# Reading an Interface: Sequence Changes in a Minibinder for Pcc1

Target, transcription factor Pcc1 from Pneumocystis (possibly one domain of it): MSQSFIKFDHIIDISIPFPTEQLASQVAAVLSVDLELKKHLVYREIRVDGLYFSVVFQSNDLKVLRVSVDSFLDNIILIIRTVNECGDL

Starting minibinder, the first parent sequence: PETVTFVFIVPMFIGGEIVRDIEVTIRVRGDPKLRAYVEFFALKLLLYFNGNPNPEEVEELEREFDALFAALDDDLEDFEDFFDDDDDDDDN

In silico complex, binder last:
């Protein structure tokens, strides 16, 4: 019955419909195990629903939030490049 | 706090070909300055999903927006906890 665990003042939610469900799932799977950015300063939640990859970032610090989202984009770029080179993860 | 929704059409490349135009949705809630962050993220997505981006072009984009964000964040950082110390520079 928990409503929420942690409340942050600022939220960025990004939803990306990938061309295939497989790509959406692959991106989510890789990012879900990558915890280099373990933060009490920022909350990140990744979800996949069909073609849609969604990620929510929350933080009380705008700069931390921006950096976290930017780092996420760098990671997704790496994953897409890997998929193009290997055809799969 | 109000939620603002931004929708962008981004061509996505897989294997060197445009696969489809995808509709990226970004929702923000909180400080109005988050809108500037959305512009940056949208440009980054357009760069990467619209072809084979040169990593140096990505770094240049990030450097240009870091400078812009530093200007935007000055108002915020004047009162941020981890950055505000009363250094010793203005005792006249």
């Amino acid at each position: 019955m928990s409503q929420s665990f942690i409340k942050f003042d600022h939220i960025i939610d990004i939803s990306i419909p990938f061309p295939t469900e497989q790509l959406a799932s692959q991106v989510a799977a890789v990012l879900s195990v990558d915890l280099e950015l373990k933060k009490h300063l920022v909350y990140r939640e990744i979800r996949v629903d069909g073609l849609y990859f969604s990620v929510v970032f929350q933080s009380n610090d705008l700069k931390v939030l921006r950096v976290s989202v930017d780092s996420f984009l760098d990671n997704i770029i790496l994953i897409i490049r890997t998929v193009n080179e290997c055809g799969d993860l | 706090p109000e939620t603002v929704t931004f929708v962008f059409i981004v061509p996505m490349f897989i294997g060197g070909e445009i696969v489809r135009d995808i509709e990226v949705t970004i929702r923000v809630r909180g400080d109005p300055k988050l809108r500037a962050y959305v512009e940056f993220f949208a440009l980054k997505l357009l760069l990467y999903f619209n072809g084979n981006p040169n990593p140096e072009e990505v770094e240049e984009l990030e450097r240009e927006f870091d400078a812009l964000f530093a200007a935007l964040d000055d108002d915020l950082e004047d009162f941020e906890d981890f950055f505000d110390d009363d250094d010793d520079d203005d005792d006249n």

Structures and outcomes alike are computed, not measured: how each change fares is inferred from the way a structure prediction model scores the interface.

## D31L/F49Y/E62P

What happens when the binder's loop residue Asp31 becomes leucine, Phe49 on helix 1 becomes tyrosine and Glu62 on helix 2 becomes proline? The trio ranks far lower, and the parent sequence stays. Asp31 had a backbone hydrogen bond to the target's His10 and a contact with its Leu62; Leu31 keeps neither. Tyr49 still meets target Ile80. Pro62 removes a negative charge near target Asp74, but proline tends to disrupt helices, which may be part of the cost.

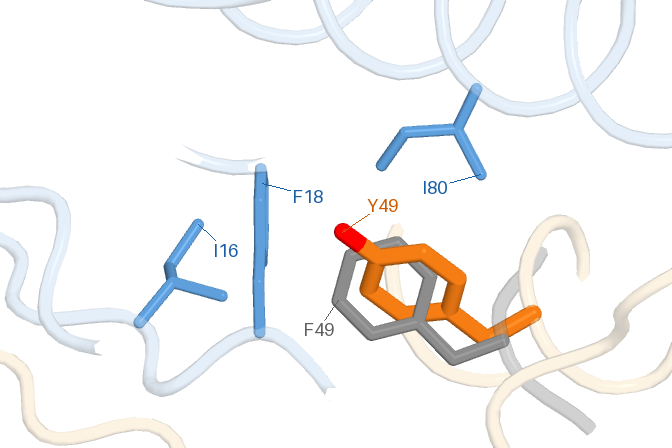
F49Y on the binder, old side chain gray and new one orange, with target residues Ile16, Phe18 and Ile80 in blue. Only one of the repeated predictions is pictured each time, with dashes for its possible hydrogen bonds; some don't hold up in repeat predictions, and the text doesn't count them.

## E23Y/L34F/F82Y

Can three aromatic residues help, at strand 2 (E23Y), helix 1 (L34F) and helix 3 (F82Y)? This step ranks far lower than the same parent sequence. Yet Phe34 keeps Leu34's contacts with target Ile12 and Leu62 and adds Leu65 and Arg66, while Tyr82 newly reaches target Lys63, Val64 and Val67. Position 23 stays marginal. Elsewhere, Gly15 loses its backbone hydrogen bond to target Asn84, and Val28 its contact with Ile12. Perhaps the added bulk costs more than its contacts return.

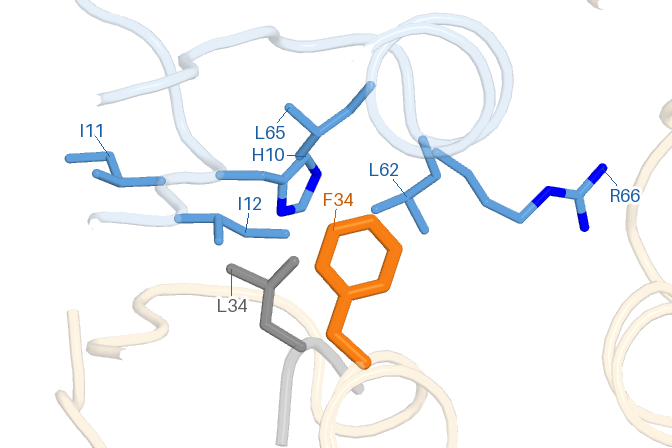
L34F on the binder, with target residues His10, Ile11, Ile12, Leu62, Leu65 and Arg66.

## D31N/Y37K/F82Y

How does the binder fare with asparagine in the loop at 31, lysine for Tyr37 on helix 1, and tyrosine again at 82? It ranks far lower, and the model no longer places the binder with confidence, so no new contacts can be read. In the parent sequence, Tyr37 lies against the target's Leu62 and Arg66. Lysine would bring a positive charge towards Arg66, a plausible source of trouble, though the three changes are not separated.

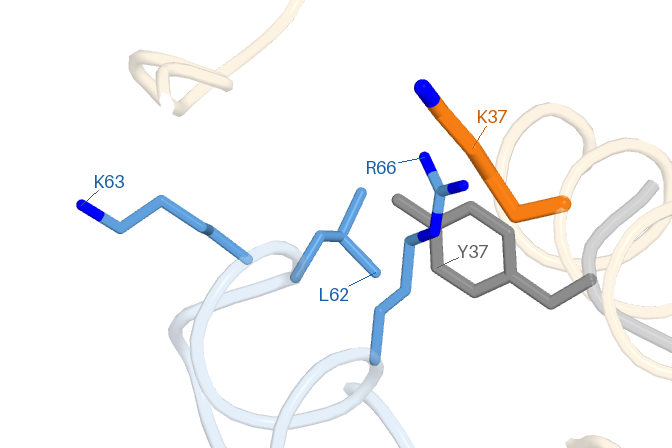
Y37K on the binder, with target residues Leu62, Lys63 and Arg66.

## R20W/F40Y/F82M

Does it pay to put tryptophan at 20 on strand 2, tyrosine at 40 on helix 1 and methionine at 82 on helix 3? The result ranks about level with the parent sequence, which is kept. Trp20 gives up the Arg20 side chain's hydrogen bond to the backbone of target Pro19, but touches Phe18 as well as Pro19. Tyr40 adds a hydrogen bond to target Asp70, and Met82 meets Val64. Meanwhile Gly15 loses its bond to Asn84, and Val19 its contact with Pro19. Gains and losses may roughly cancel.

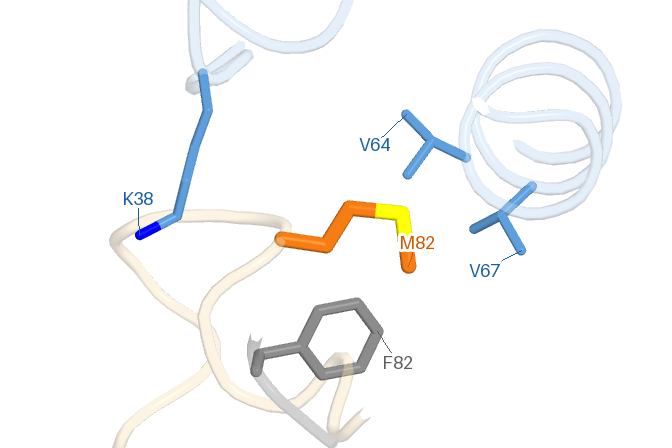
F82M, with the old binder laid onto the new pose and target residues Lys38, Val64 and Val67.

## T25V/R27I/D31S

What if two strand 2 residues turn nonpolar, Thr25 to valine and Arg27 to isoleucine, while the loop's Asp31 becomes serine? This version ranks higher and becomes the new parent sequence, carrying all three changes. Ile27 loses Arg27's salt bridge with target Asp13, but the backbone pairing there survives, as does the one between residue 25 and target Ser15. Ser31 has only marginal contact with His10 and Leu62. The whole pose shifts, bringing Met12 to target Val83, Phe13 to Asn84 and Ile14 to Pro19. Nonpolar side chains may suit this strand, but no single change can take the credit.

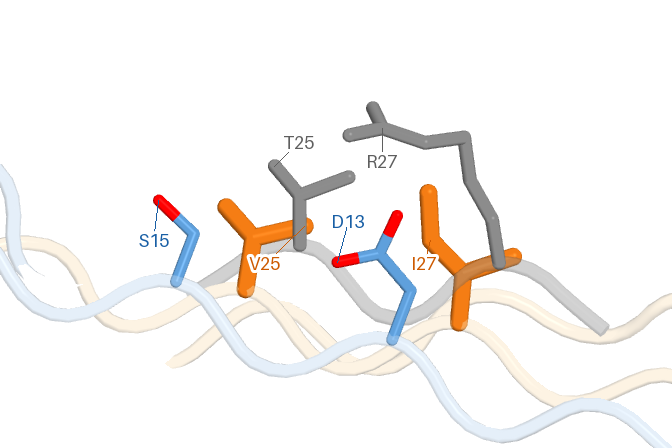
R27I and T25V on the binder, with target residues Asp13 and Ser15.

## M12F/G15R/L34A

Now phenylalanine replaces Met12 on strand 1, arginine replaces Gly15 in the loop, and alanine replaces Leu34 on helix 1: a good exchange? The step ranks higher again, and all three changes join the parent sequence. Phe12 keeps the contacts with target Phe18, Pro19 and Val83 and adds Leu23. Arg15 holds its backbone bonds to Val83 and Asn84 and also touches Gly87. Ala34 still meets His10, trading Leu65 for Leu62. Phe12's larger nonpolar surface probably suits its greasy surroundings, though its share of the gain is not isolated.

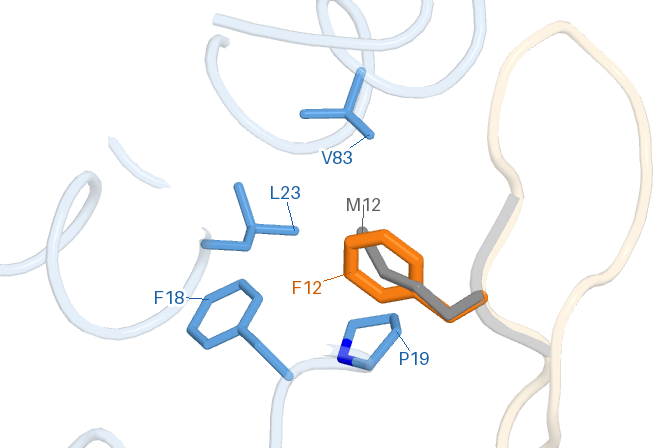
M12F on the binder, with target residues Phe18, Pro19, Leu23 and Val83.

## F49L/P55E/D91N

How much depends on Phe49 of helix 1 when it becomes leucine, alongside P55E on helix 2 and D91N near the chain's end? The trio ranks about level, so the parent sequence is unchanged. Leu49 meets the target's Ile80 just as Phe49 did, and positions 55 and 91 have no steady target contact before or after. A plausible reading is that Ile80 accepts either nonpolar side chain.

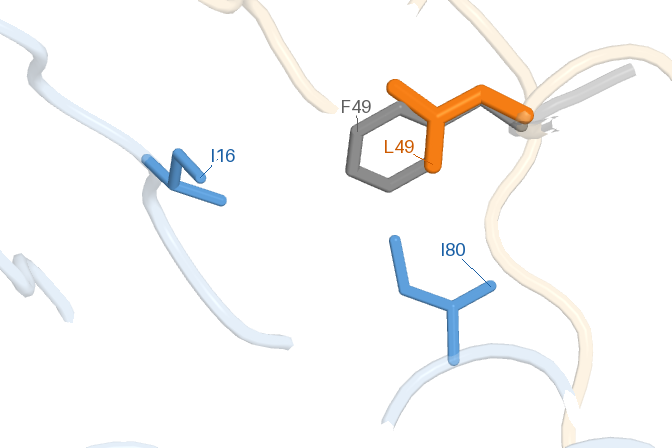
F49L on the binder, with target residues Ile16 and Ile80.

## I27Y/K33Y/L45M

Would larger side chains at 27 on strand 2 and 33 on helix 1, plus methionine for Leu45 on helix 1, improve the fit? They rank far lower, and the parent sequence holds. Locally nothing looks broken: Tyr27 keeps its backbone pairing with target Asp13 and now touches Ile11 and Asp13, Tyr33 covers Leu62, and Met45 stays on Leu73. But Arg15 loses its backbone bond to Val83, and Ala34 and Phe69 both leave Leu62. Bulky tyrosines may push neighbors away, though the contacts don't settle it.

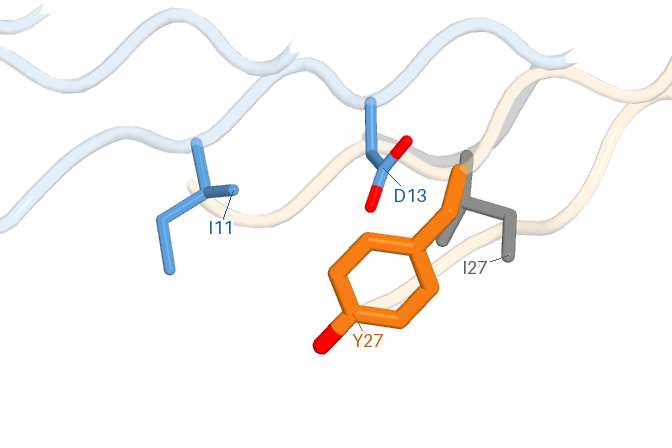
I27Y on the binder, with target residues Ile11 and Asp13.

## F13S/E23K/R29F

Can the binder spare Phe13 on strand 1 for serine, Glu23 on strand 2 for lysine and Arg29 on strand 2 for phenylalanine? It ranks about level, and the parent sequence stays. Ser13 still touches target Asn84, and Lys23 is as marginal as Glu23. Phe29 loses the arginine side chain's hydrogen bond to the backbone of target Phe8, but keeps the backbone pairing with Ile11 and gains contact with Asp9. Its nonpolar surface against Ile11 may make up for the lost bond.

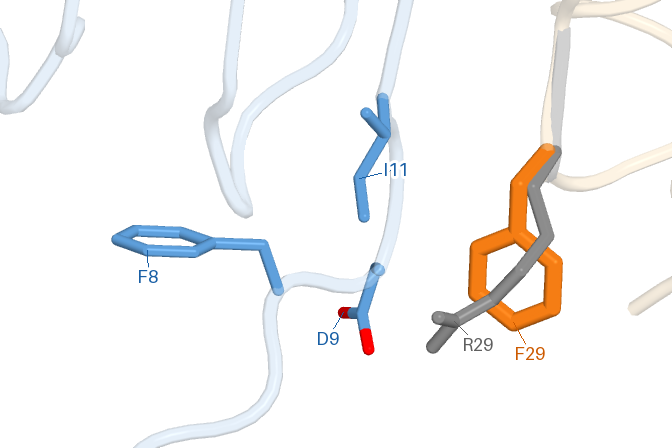
R29F on the binder, with target residues Phe8, Asp9 and Ile11.

## G16S/V28I/L45D

What follows from serine at loop position 16, isoleucine at 28 on strand 2 and aspartate at 45 on helix 1? The step ranks far lower, with no trustworthy placement of the binder. In the parent sequence, Gly16 makes backbone hydrogen bonds to target Asn84, Val28 has slight contact with Ile11 and Ile12, and Leu45 rests on Leu73. A charged aspartate is a poor match for nonpolar Leu73, which may contribute; the other two changes remain possible causes.

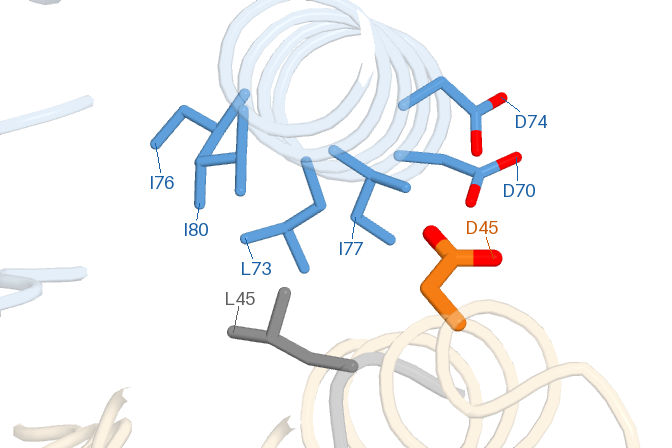
L45D on the binder, with target residues Asp70, Leu73, Asp74, Ile76, Ile77 and Ile80.

## F13L/V19A/Y48W

Are three modest swaps safe: leucine for Phe13 on strand 1, alanine for Val19 on strand 2, tryptophan for Tyr48 on helix 1? They rank far lower than the parent sequence. Leu13 still meets target Asn84, and Trp48 still covers Ile77 and Arg81. Only Val19's faint touch on Pro19 disappears. The contacts do not explain so large a drop.

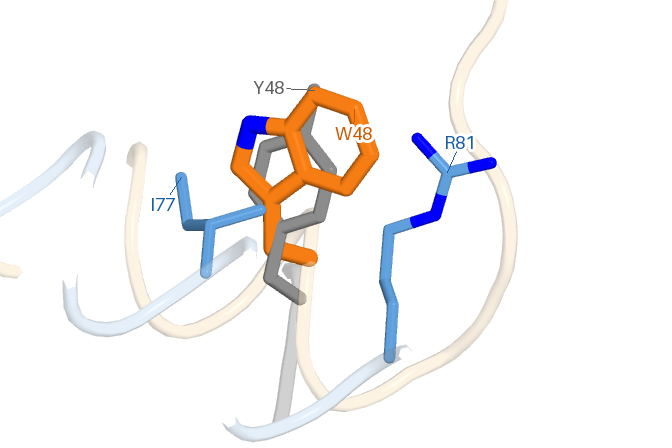
Y48W on the binder, with target residues Ile77 and Arg81.

## I27T/V28A/K33I

What if strand 2 gets smaller side chains, threonine at 27 and alanine at 28, while Lys33 on helix 1 becomes isoleucine? This ranks lower, and the parent sequence remains. Thr27 keeps its backbone pairing with target Asp13, Ala28 stays marginal, and Ile33 gains Leu62. Around them, Ser31 gains a backbone hydrogen bond to His10, but Ala34 leaves Leu62 and Tyr37 gives up Ile12 and Val69 for Leu62. Less nonpolar surface on the strand may weaken the predicted fit.

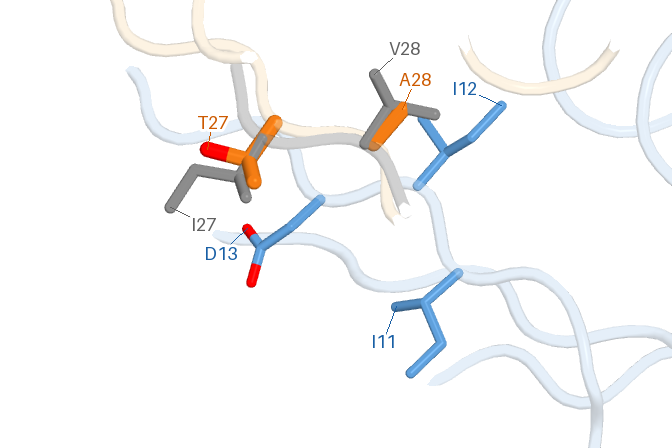
I27T and V28A on the binder, with target residues Ile11, Ile12 and Asp13.

## I14Q/R29A/N52R

Does glutamine at 14 on strand 1 help, combined with alanine at 29 on strand 2 and arginine at loop position 52? The combination ranks far lower. Gln14 keeps target Val83 and Gly87 and even adds a side-chain hydrogen bond to Gly87's backbone. Ala29 retains the backbone pairing with Ile11 but loses the bond to Phe8's backbone and the side-chain packing on Ile11. Alanine is probably too small here, whereas phenylalanine at 29 at least offers bulk. Arg52 also loses a faint touch on Arg81.

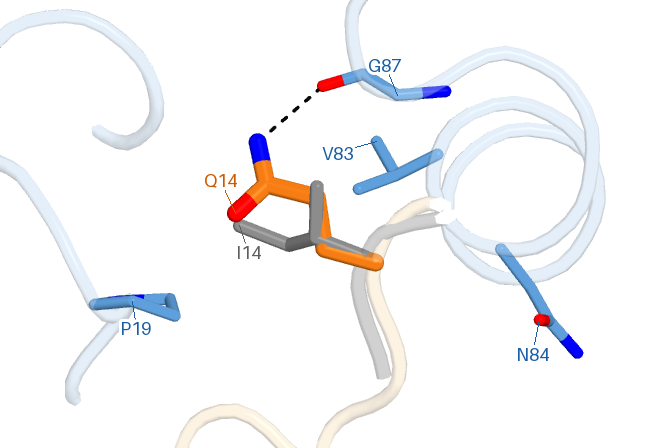
I14Q on the binder, with target residues Pro19, Val83, Asn84 and Gly87.

## F13H/I27Y/Y48V

And histidine at 13 on strand 1, tyrosine once more at 27 on strand 2, and valine at 48 on helix 1? Together they rank lower than the parent sequence. His13 keeps target Asn84, and Tyr27 again touches Ile11 and Asp13. Val48 stays on Ile77 but swaps Arg81 for Ile80, perhaps because it is much smaller than tyrosine. Phe69 also loses Leu62, and Ala34 loses His10.

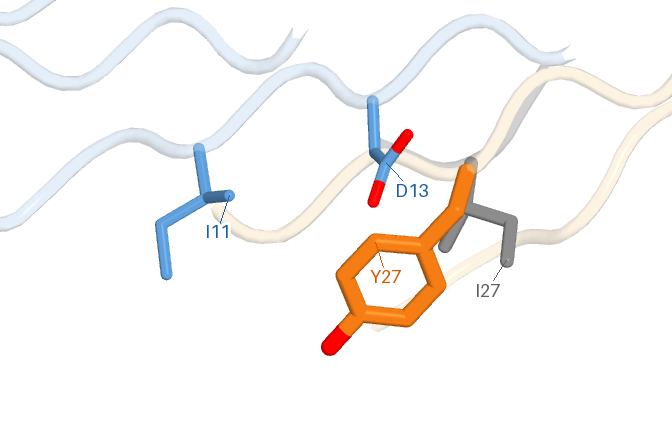
I27Y on the binder, with target residues Ile11 and Asp13.

## V38N/K44L/F49M

Can helix 1 take asparagine at 38, leucine at 44 and methionine at 49 all at once? It ranks far lower, and again the binder has no reliable placement. In the parent sequence, Val38 meets target Ile12, Lys44 lies along Leu73 and Phe49 covers Ile80. Polar Asn38 facing nonpolar Ile12 is one plausible weakness, but the trio is never split.

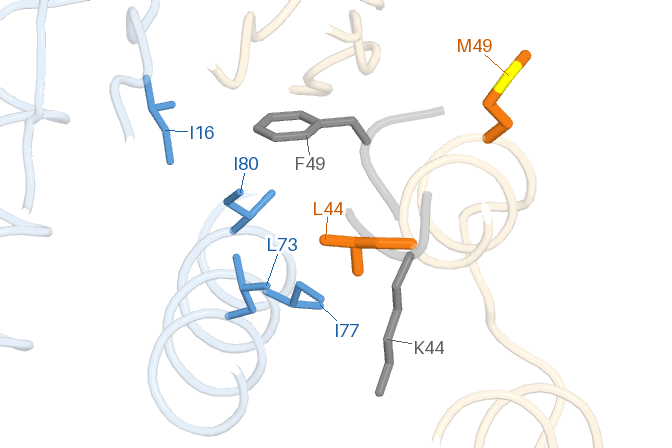
K44L and F49M on the binder, with target residues Ile16, Leu73, Ile77 and Ile80.

## R29K/K33D/K44G

Is lysine an adequate stand-in for Arg29 on strand 2, with aspartate at 33 and glycine at 44 on helix 1? This set ranks far lower, so the parent sequence stands. Lys29 still pairs with target Ile11 through its backbone but loses the side-chain bond to Phe8's backbone. Asp33 touches Leu62. Gly44 no longer reaches Leu73, as expected for a residue without a side chain. Arg15 and Gly16 each lose a backbone bond, to Val83 and Asn84.

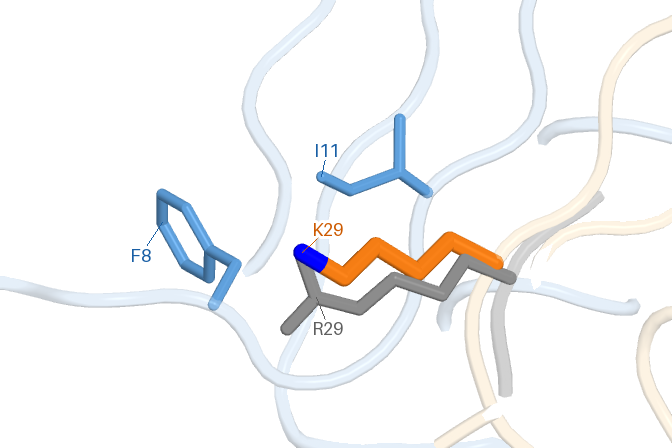
R29K on the binder, with target residues Phe8 and Ile11.

## The design that remains

The best design is the parent sequence carrying M12F/G15R/T25V/R27I/D31S/L34A. It ranks far higher than the starting minibinder, and its predicted interface is confident.

Final minibinder: PETVTFVFIVPFFIRGEIVRDIEVVIIVRGSPKARAYVEFFALKLLLYFNGNPNPEEVEELEREFDALFAALDDDLEDFEDFFDDDDDDDDN

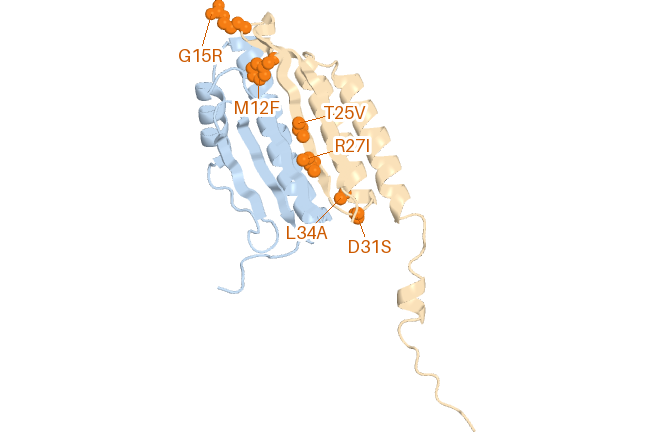
The whole final complex, target pale blue and binder pale orange, with the side chains that differ from the start as orange spheres.

## What this target wants from a binder

The predictions favor a nonpolar strand 1, with Phe12 against target Phe18, Pro19, Leu23 and Val83, and Ile14 on Val83 and Gly87. The loop at 15 and 16 should keep its backbone bonds to Val83 and Asn84.

On strand 2, backbone pairing with target Ile11, Asp13 and Ser15 matters, but does not guarantee a good rank: it survives in several poor sets. Valine at 25 and isoleucine at 27 belong to the best design; threonine or tyrosine at 27 appears only in lower-ranked sets. At 29, arginine or phenylalanine holds up, while alanine and lysine come with large drops.

Helix 1 wants a small residue at 34, Tyr37 near Arg66 and Asp70, and nonpolar side chains at 38, 41, 45 and 49 facing Ile12, Leu73 and Ile80. Leucine serves at 49. Lys44 and Tyr48 are best left alone.

The predictions argue against polar or charged residues at 38 and 45, lysine at 37, and extra bulk at 34. Since changes came in threes, these are leanings, not isolated effects.